The starting design was a 117-residue nanobody that sat against a bacterial damage-inducible protein, covering the target's N-terminal strand and reaching toward the neighboring helices with its CDR3 loop. All structures and outcomes described here are predictions, with no measured affinities behind them.

Target sequence: MLQPVYRKKFTKDYKRMQKRGKNIKKLKTIVSTLVKGKSLDRKFLDHTLKGEYSDCRECHIEPDWLLVYMIKNPHIIFIRTGSHADLFKKI

Starting nanobody: QWQLVESGGGLVQAGGSLRLSCTASGFIFSILVLGWYRQTAGNEREWVAFINVDGRTYYADSVKGRFTISRDNAKNTVYLQMNSLKPEDTAVYYCAAADLVELENSWGQGTPVTVSS

Structure prediction before any mutation:
């Protein structure tokens, strides 16, 4: 079991997704699996990221609902969650 | 509303001992992952120790063998027993909780520890 760290932005992000009517139980289920150190089902498309989030992993809670996190043993750090536009909008 | 209150900090001579306590309220204590961090002026918080819901403990290399984290779920309290204290252990010590249900971290106010030579 890993020690979870929820970044302040992550907490704001998921509360925004809840306000949009997204099913937060989906997020909590994935977070629980990751905190236990267990592998995600392949359908969640878990993979590493590049660029700004280069030390991070990303998985898809839904096709346009992402979870960005990082594992630094014994910690797991939850960084961001939201749509592609939410997380990667630059212009 | 969630509260973490630290106590037990103070001034102690090198080689001495202190026991820090942190009492949690407004939480379901048994689902908390509890930890201790410390901070010196101008630096980021440094992880010291944490204890999982199953009682398994983890320590930073700098404190292994000298510090012991424990929890008492009946008293909603986490402890840090600090032995063989060194001047380098001087910091403000923070209790932290990671809530597995609300997906949120909480911090105490901090308790200062000064270890004199």
């Amino acid at each position: 079991m890993l020690q979870p760290v929820y970044r302040k932005k992550f907490t704001k992000d998921y509360k925004r997704m809840q306000k949009r009517g997204k099913n937060i139980k989906k997020l909590k289920t994935i977070v629980s699996t990751l905190v236990k150190g267990k592998s995600l089902d392949r359908k969640f498309l878990d993979h590493t990221l590049k660029g700004e989030y280069s030390d991070c992993r990303e998985c898809h809670i839904e096709p346009d609902w992402l979870l960005v996190y990082m594992i630094k043993n014994p910690h797991i750090i939850f960084i961001r969650t939201g749509s592609h536009a939410d997380l990667f909008k630059k212009i | 509303q969630w509260q973490l209150v630290e106590s037990g900090g103070g001034l102690v001579q090198a080689g001495g001992s202190l026991r820090l306590s942190c009492t949690a309220s407004g939480f379901i204590f048994s689902i908390l992952v509890l930890g201790w961090y410390r901070q010196t002026a101008g630096n980021e918080r440094e992880w010291v120790a944490f204890i999982n819901v199953d009682g398994r403990t983890y320590y930073a290399d700098s404190v292994k063998g000298r510090f012991t984290i424990s929890r008492d779920n009946a008293k909603n309290t986490v402890y840090l027993q600090m032995n063989s204290l060194k001047p380098e252990d001087t910091a403000v010590y923070y209790c932290a909780a990671a809530d597995l249900v609300e997906l949120e971290n909480s911090w105490g106010q901090g308790t200062p520890v000064t270890v004199s030579s």

Residues are numbered sequentially along each chain, not by an antibody scheme. In CDR3, the binder's L103 nestled among target Y6, Y14, K28 and V31, while binder N105 lay against target V5 and hydrogen-bonded to the backbone of target Y6. Binder V33 and A98 met target P4. Binder Y37, W47, F50 and N52 covered an adjoining target patch formed by M1, Q3, P74 and H75. Each variant was made from the best design so far, the incumbent, and compared with it.

The first variant, D99E with L103I in CDR3, ranked far worse than the start. Binder D99 had only grazed target Y6, whereas L103 had filled a largely hydrophobic hollow. Isoleucine branches closer to the backbone and may have fitted poorly there, but the variant had no reliable pose in which to check this.

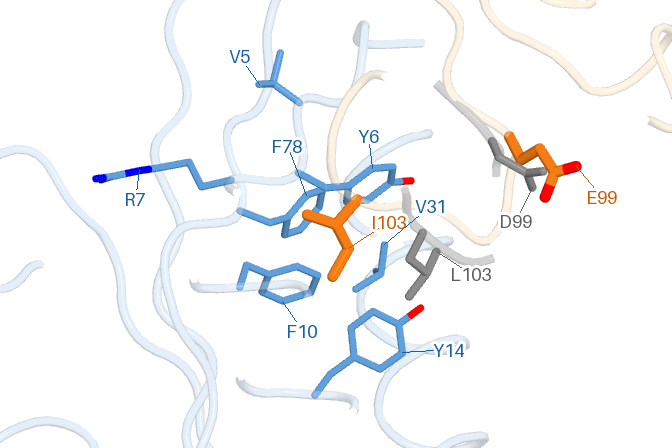
L103I and D99E are laid onto the earlier pose, with old side chains gray, new ones orange, and target residues including Y6, F10 and Y14 blue. Here and below, any dashes link polar atoms that lie close in one sampled model; the discussion ignores those that don't recur across predictions.

With E102Y and N105D, also in CDR3, predicted affinity was far lower. Binder E102 had bonded to target Y14 through its backbone, and N105 to the backbone of target Y6. The new contacts were uncertain, though an aspartate side chain cannot donate a hydrogen bond as asparagine can, which may have mattered beside the target strand.

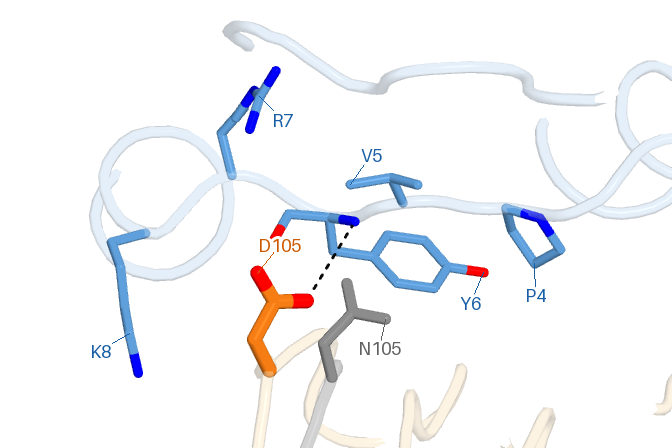
N105D is shown beside target P4, V5, Y6 and R7.

The CDR3 pair D99Q and E104V ranked much lower. Both original residues had brushed target Y6, and binder E104 also target K15. The variant could not be placed with confidence, and such faint contacts do not explain so large a loss.

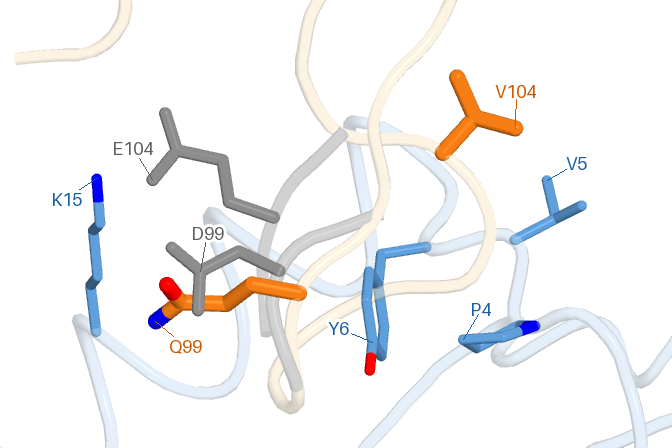
E104V and D99Q are overlaid on the earlier pose near target Y6 and K15.

V33I in CDR1 and N52R in CDR2 were together predicted to weaken binding. The valine had rested on target P4 and the asparagine on target M1. Both replacements were larger and might have crowded the target's N-terminus, although no dependable pose emerged.

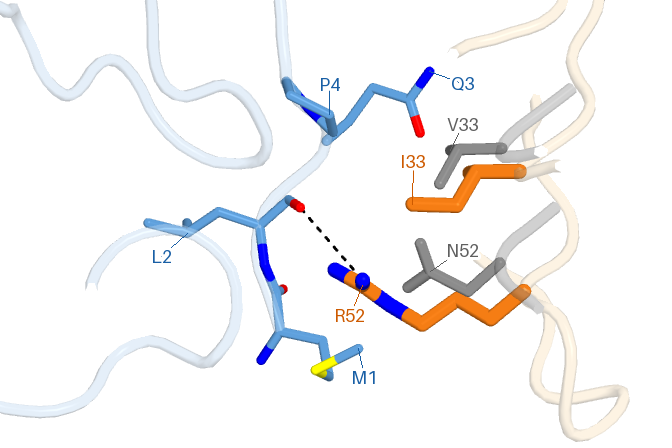
N52R and V33I appear with target M1, L2, Q3 and P4.

Combining F50N in CDR2 with L103F gave a variant that ranked worse. Binder F50 had lain against target Q3 and P74, a surface that small, polar asparagine would probably cover less well. Phenylalanine may also have been too bulky for the leucine's hollow. The new arrangement remained unresolved.

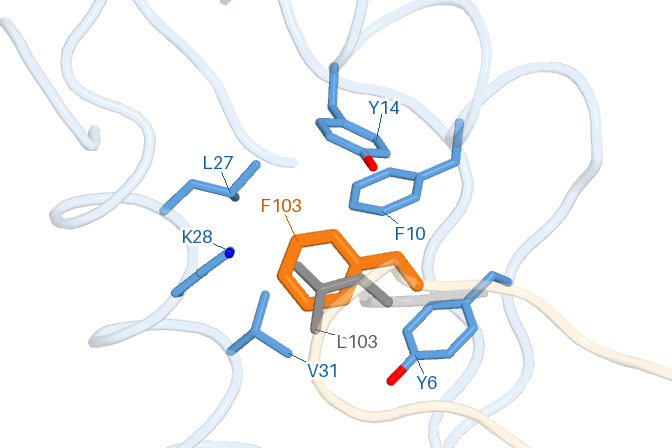
L103F is shown among target Y6, F10, Y14, L27, K28 and V31.

I31V in CDR1 with E104R in CDR3 ranked higher, and this variant became the incumbent. Binder position 31 made no persistent contact before or after. At 104, light contact with target Y6 and K15 gave way to a positive charge near that lysine, which would ordinarily be unfavorable. The contacts at these positions therefore do not explain the gain.

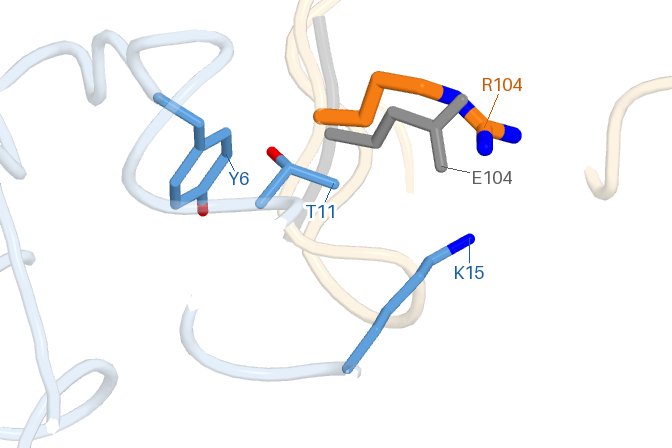
E104R is shown near target Y6, T11 and K15.

Against this incumbent, F50Y with R104Y ranked far lower. Replacing the arginine removed the like charge near target K15, but tyrosine at 50 added a hydroxyl to the ring that met target Q3 and P74. Burying that polar group may have been costly; without a trustworthy pose, the two effects could not be separated.

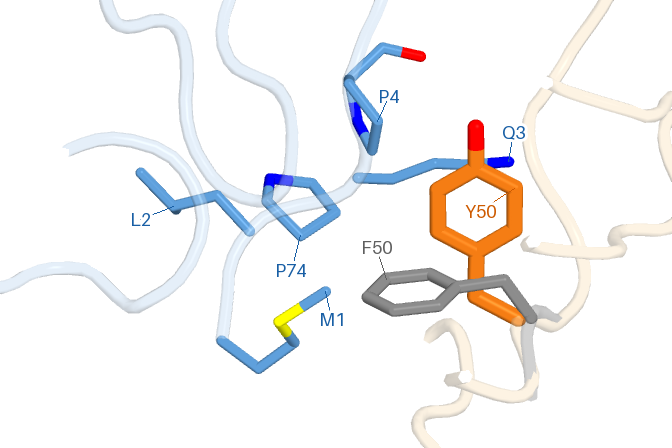
F50Y is laid onto the earlier pose beside target Q3 and P74.

Predicted affinity was also much lower for F50L with N52T. These CDR2 positions had covered target Q3, P74 and M1, and the variant found no convincing placement. Leucine remains hydrophobic but lacks a flat ring, so shape may have counted at 50.

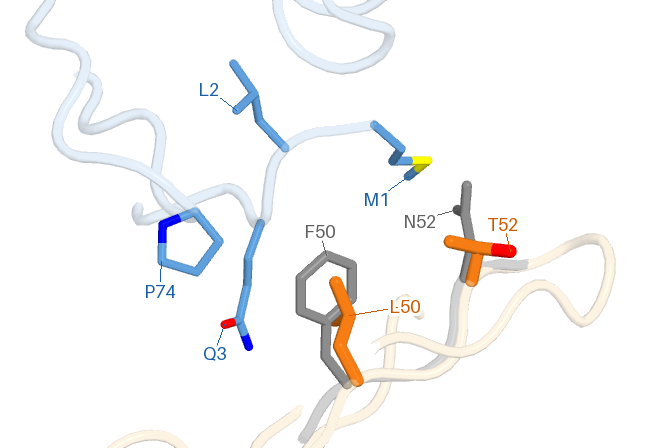
F50L and N52T appear with target M1, L2, Q3 and P74.

N52I with A98L was predicted to weaken binding greatly. Binder N52 had touched target M1, and A98, early in CDR3, had sat against target P4. Where an alanine already reaches the target, a leucine may have no room, though the new contacts could not be established.

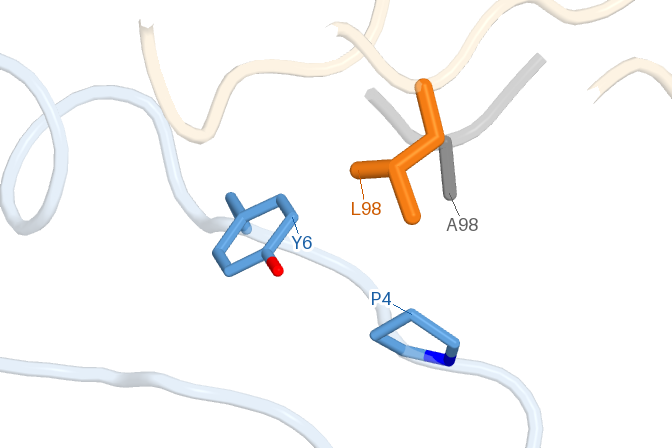
A98L is shown next to target P4 and Y6.

Y58K in CDR2 with E102R ranked about the same, and neither substitution was kept. Where the tyrosine had skimmed target M1, the lysine lay against it and bonded to its backbone. Binder R102 retained the backbone hydrogen bond to target Y14, which needs no particular side chain. Binder W47 and D99 gained bonds to target Q3 and Y6, respectively, yet the added contacts brought no clear net benefit.

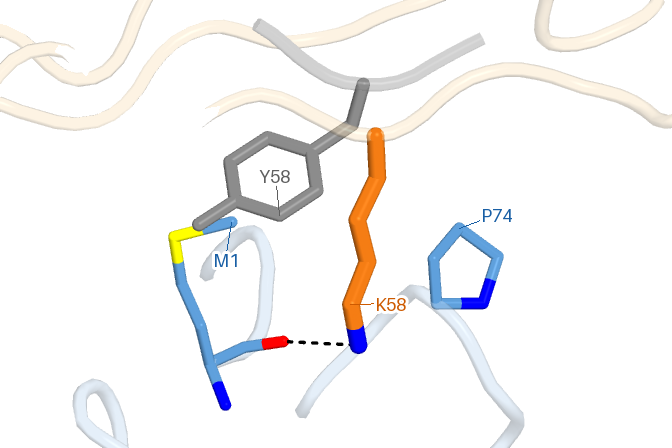
Y58K is shown with target M1 and P74.

The variant carrying V33M and A98K ranked far worse. Both small residues had pressed against target P4. Their long replacements, one of them charged, probably could not be accommodated around the compact proline, and no reliable binding mode was found.

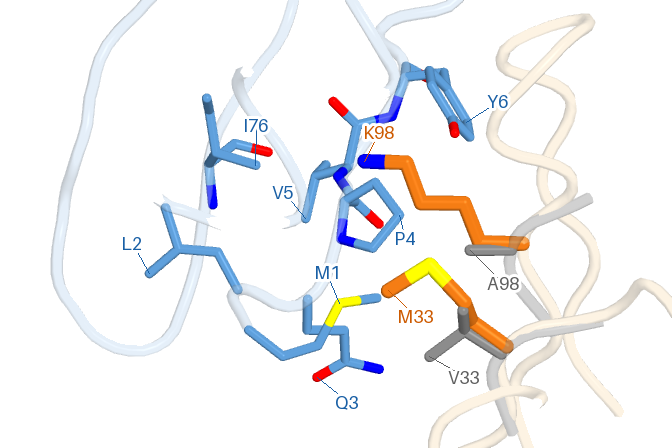
A98K and V33M are overlaid on the earlier pose around target Q3, P4 and Y6.

For F50G with L103I, predicted affinity was lower. Glycine lost target P74 and scarcely reached Q3. Isoleucine kept target Y6 and K28 but gave up F10, Y14 and a backbone hydrogen bond to T11, all contacts of the incumbent's leucine. Binder N52 and Y58 gained bonds to the backbone of target M1, and Y58 met target Q3, but this apparently did not make up for the lost packing.

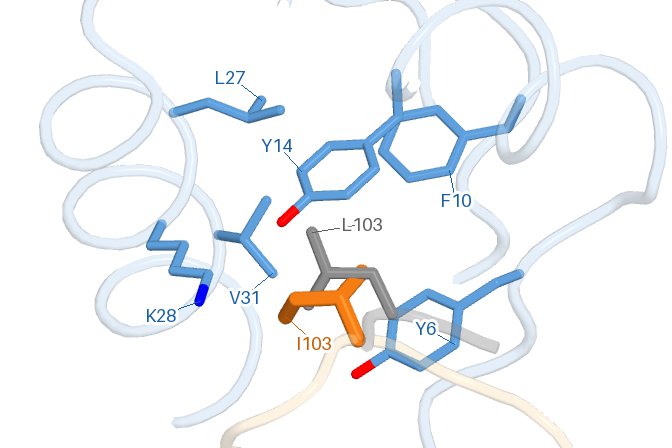
L103I is shown among target Y6, F10, Y14 and K28.

E102Y and N105D, now made in the incumbent carrying V31 and R104, again ranked far lower. The bonds to target Y14 and Y6 had been present as before, and again no clear pose resulted. Because the substitutions came together both times, neither could be singled out.

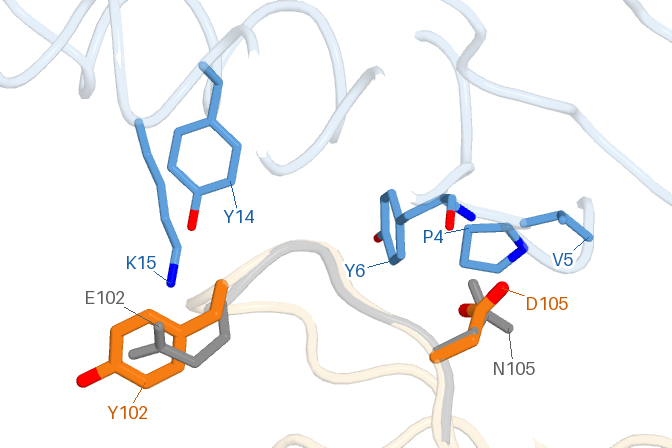
N105D and E102Y are laid onto the earlier pose near target V5, Y6 and Y14.

V33P with L100G was predicted to weaken binding sharply. Binder V33 had rested on target P4, while L100 in CDR3 had only brushed target P4 and Y6. Proline restricts the backbone and glycine loosens it, so the loops may have changed shape, but the variant's placement was uncertain.

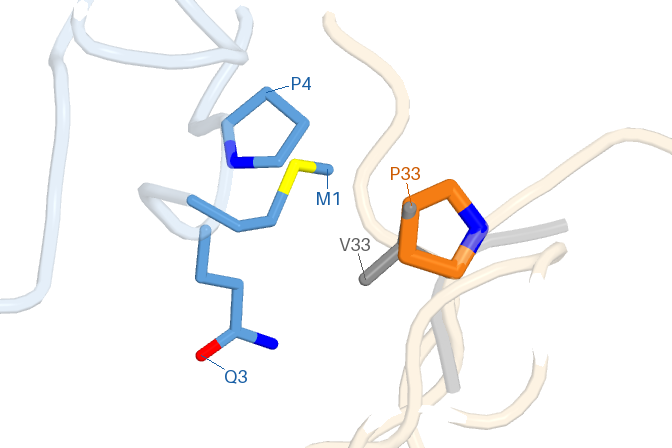
V33P is overlaid on the earlier pose beside target M1, Q3 and P4.

Introducing A98I and L103I gave a much worse rank. The alanine had met target P4, and the leucine the hollow lined by target Y6, F10 and Y14. Although the new contacts were unresolved, the result agreed with earlier variants that enlarged position 98 or reshaped 103.

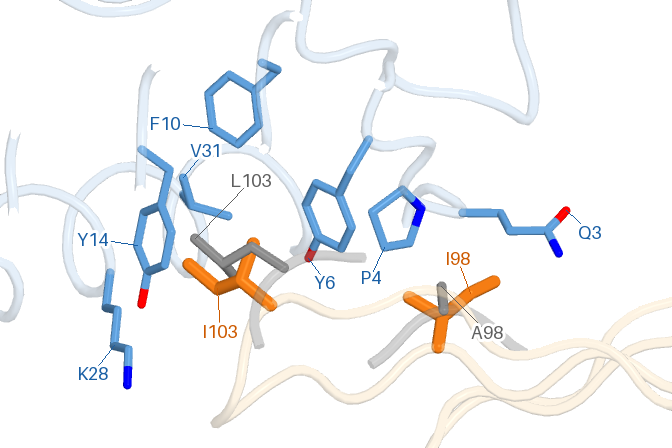
L103I and A98I appear with target P4, Y6, F10 and Y14.

With R104W and N105V, predicted affinity was far lower, and no pose was dependable. The like charge near target K15 was removed, but so was the asparagine that had lain on target V5 and bonded to the backbone of Y6. Valine's side chain cannot form hydrogen bonds, a plausible cause, though the bulky tryptophan may have contributed.

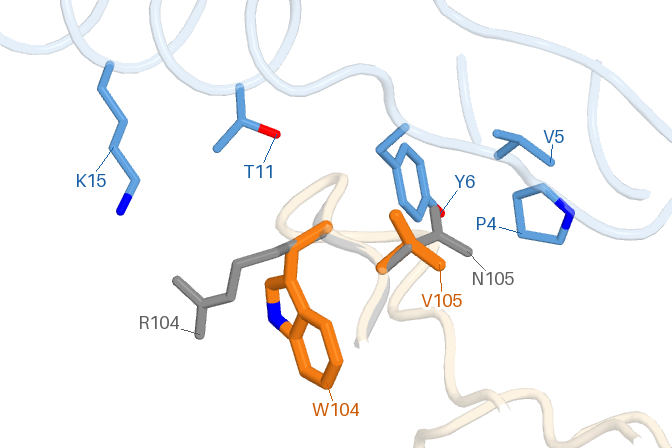
N105V and R104W are laid onto the earlier pose near target V5, Y6 and K15.

The CDR2 pair N52S and Y58R ranked better and was carried forward. Serine preserved the contact with target M1. Arginine, unlike the loosely engaged tyrosine, lay along target M1 and P74 and hydrogen-bonded to target N73 and the M1 backbone. Elsewhere, binder R56 reached target M1, and binder W47 and D99 bonded to target Q3 and Y6. Binder R104 was no longer close to target K15, while L103 lost its bond to target T11. Fuller coverage around the target's N-terminus may explain the gain.

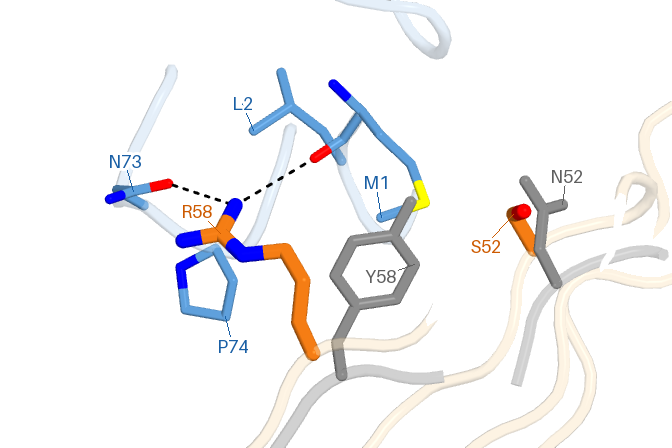
Y58R and N52S are shown with target M1, L2, N73 and P74.

R58I with V101D in CDR3 was predicted to strengthen binding, and the variant became the incumbent. Isoleucine gave up the arginine's hydrogen bonds but still covered target M1 and P74, suggesting that nonpolar contact sufficed there. Aspartate kept the backbone bond to target K28 and added a salt bridge to that lysine, a likely contributor, though it was not tested alone. Binder F50 also reached target H75 and N105 bonded to the backbone of target P4, while binder V33 and Y37 lost contacts with target Q3.

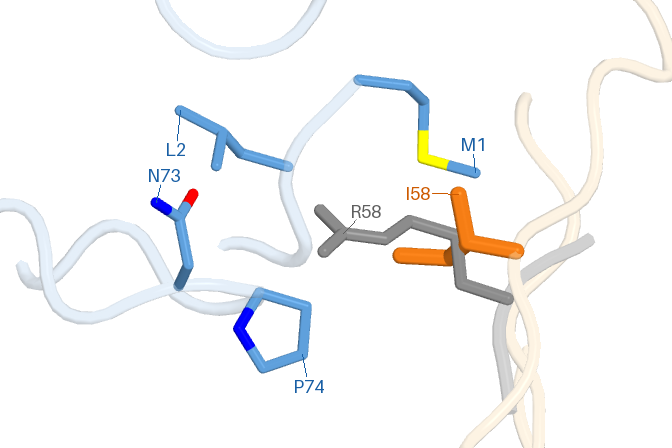
R58I is shown beside target M1, N73 and P74.

F50Y with L103T ranked far lower, leaving the incumbent in place. The phenylalanine had covered target Q3, P74 and H75, and the leucine target Y6, F10, Y14, L27 and K28. Each substitution brought a hydroxyl into a packed site, and threonine also shortened the side chain, which may be why no convincing pose was found.

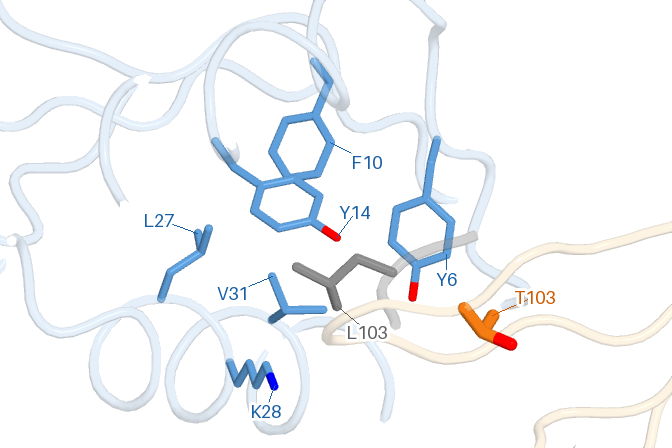
L103T is overlaid on the earlier pose among target Y6, F10, Y14 and K28.

The best design overall thus carried I31V, N52S, Y58I, V101D and E104R relative to the start. It ranked far higher than the starting nanobody, and its interface was predicted with confidence.

Final nanobody: QWQLVESGGGLVQAGGSLRLSCTASGFIFSVLVLGWYRQTAGNEREWVAFISVDGRTIYADSVKGRFTISRDNAKNTVYLQMNSLKPEDTAVYYCAAADLDELRNSWGQGTPVTVSS

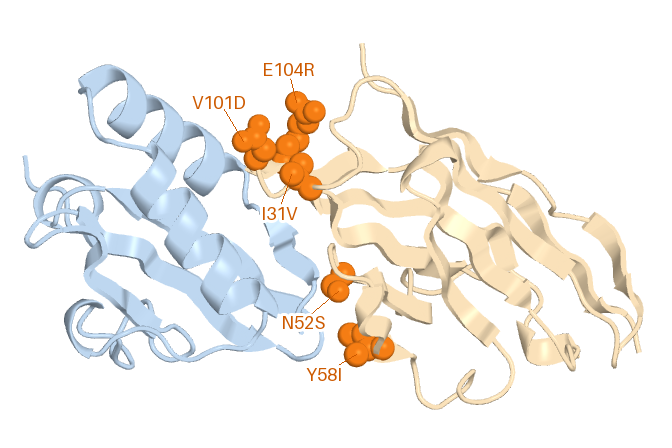
The whole final complex is shown with the target pale blue, the binder pale orange, and side chains that differ from the start as orange spheres.

Against this target, the predictions favored two hydrophobic anchors on the binder: leucine at 103, in the hollow between target Y6 and the helices, and phenylalanine at 50, which joined framework W47 against target P74 and H75. Along the target strand they favored small residues around P4, namely binder V33 and A98, and an asparagine at 105 able to hydrogen-bond to the strand's backbone. Every variant that altered one of these five positions ranked lower, although the paired substitutions leave each position's role an inference.

The gains came around that core. The predictions favored an aspartate at binder 101 facing target K28, a small serine at 52, and a side chain at 58 able to lie across target M1 and P74. Binder V31 and R104 were retained without a structural explanation. The changes to avoid, by the same predictions, were added bulk near target P4, altered shape or added polarity at either anchor, and loss of the side-chain hydrogen-bond donor at 105.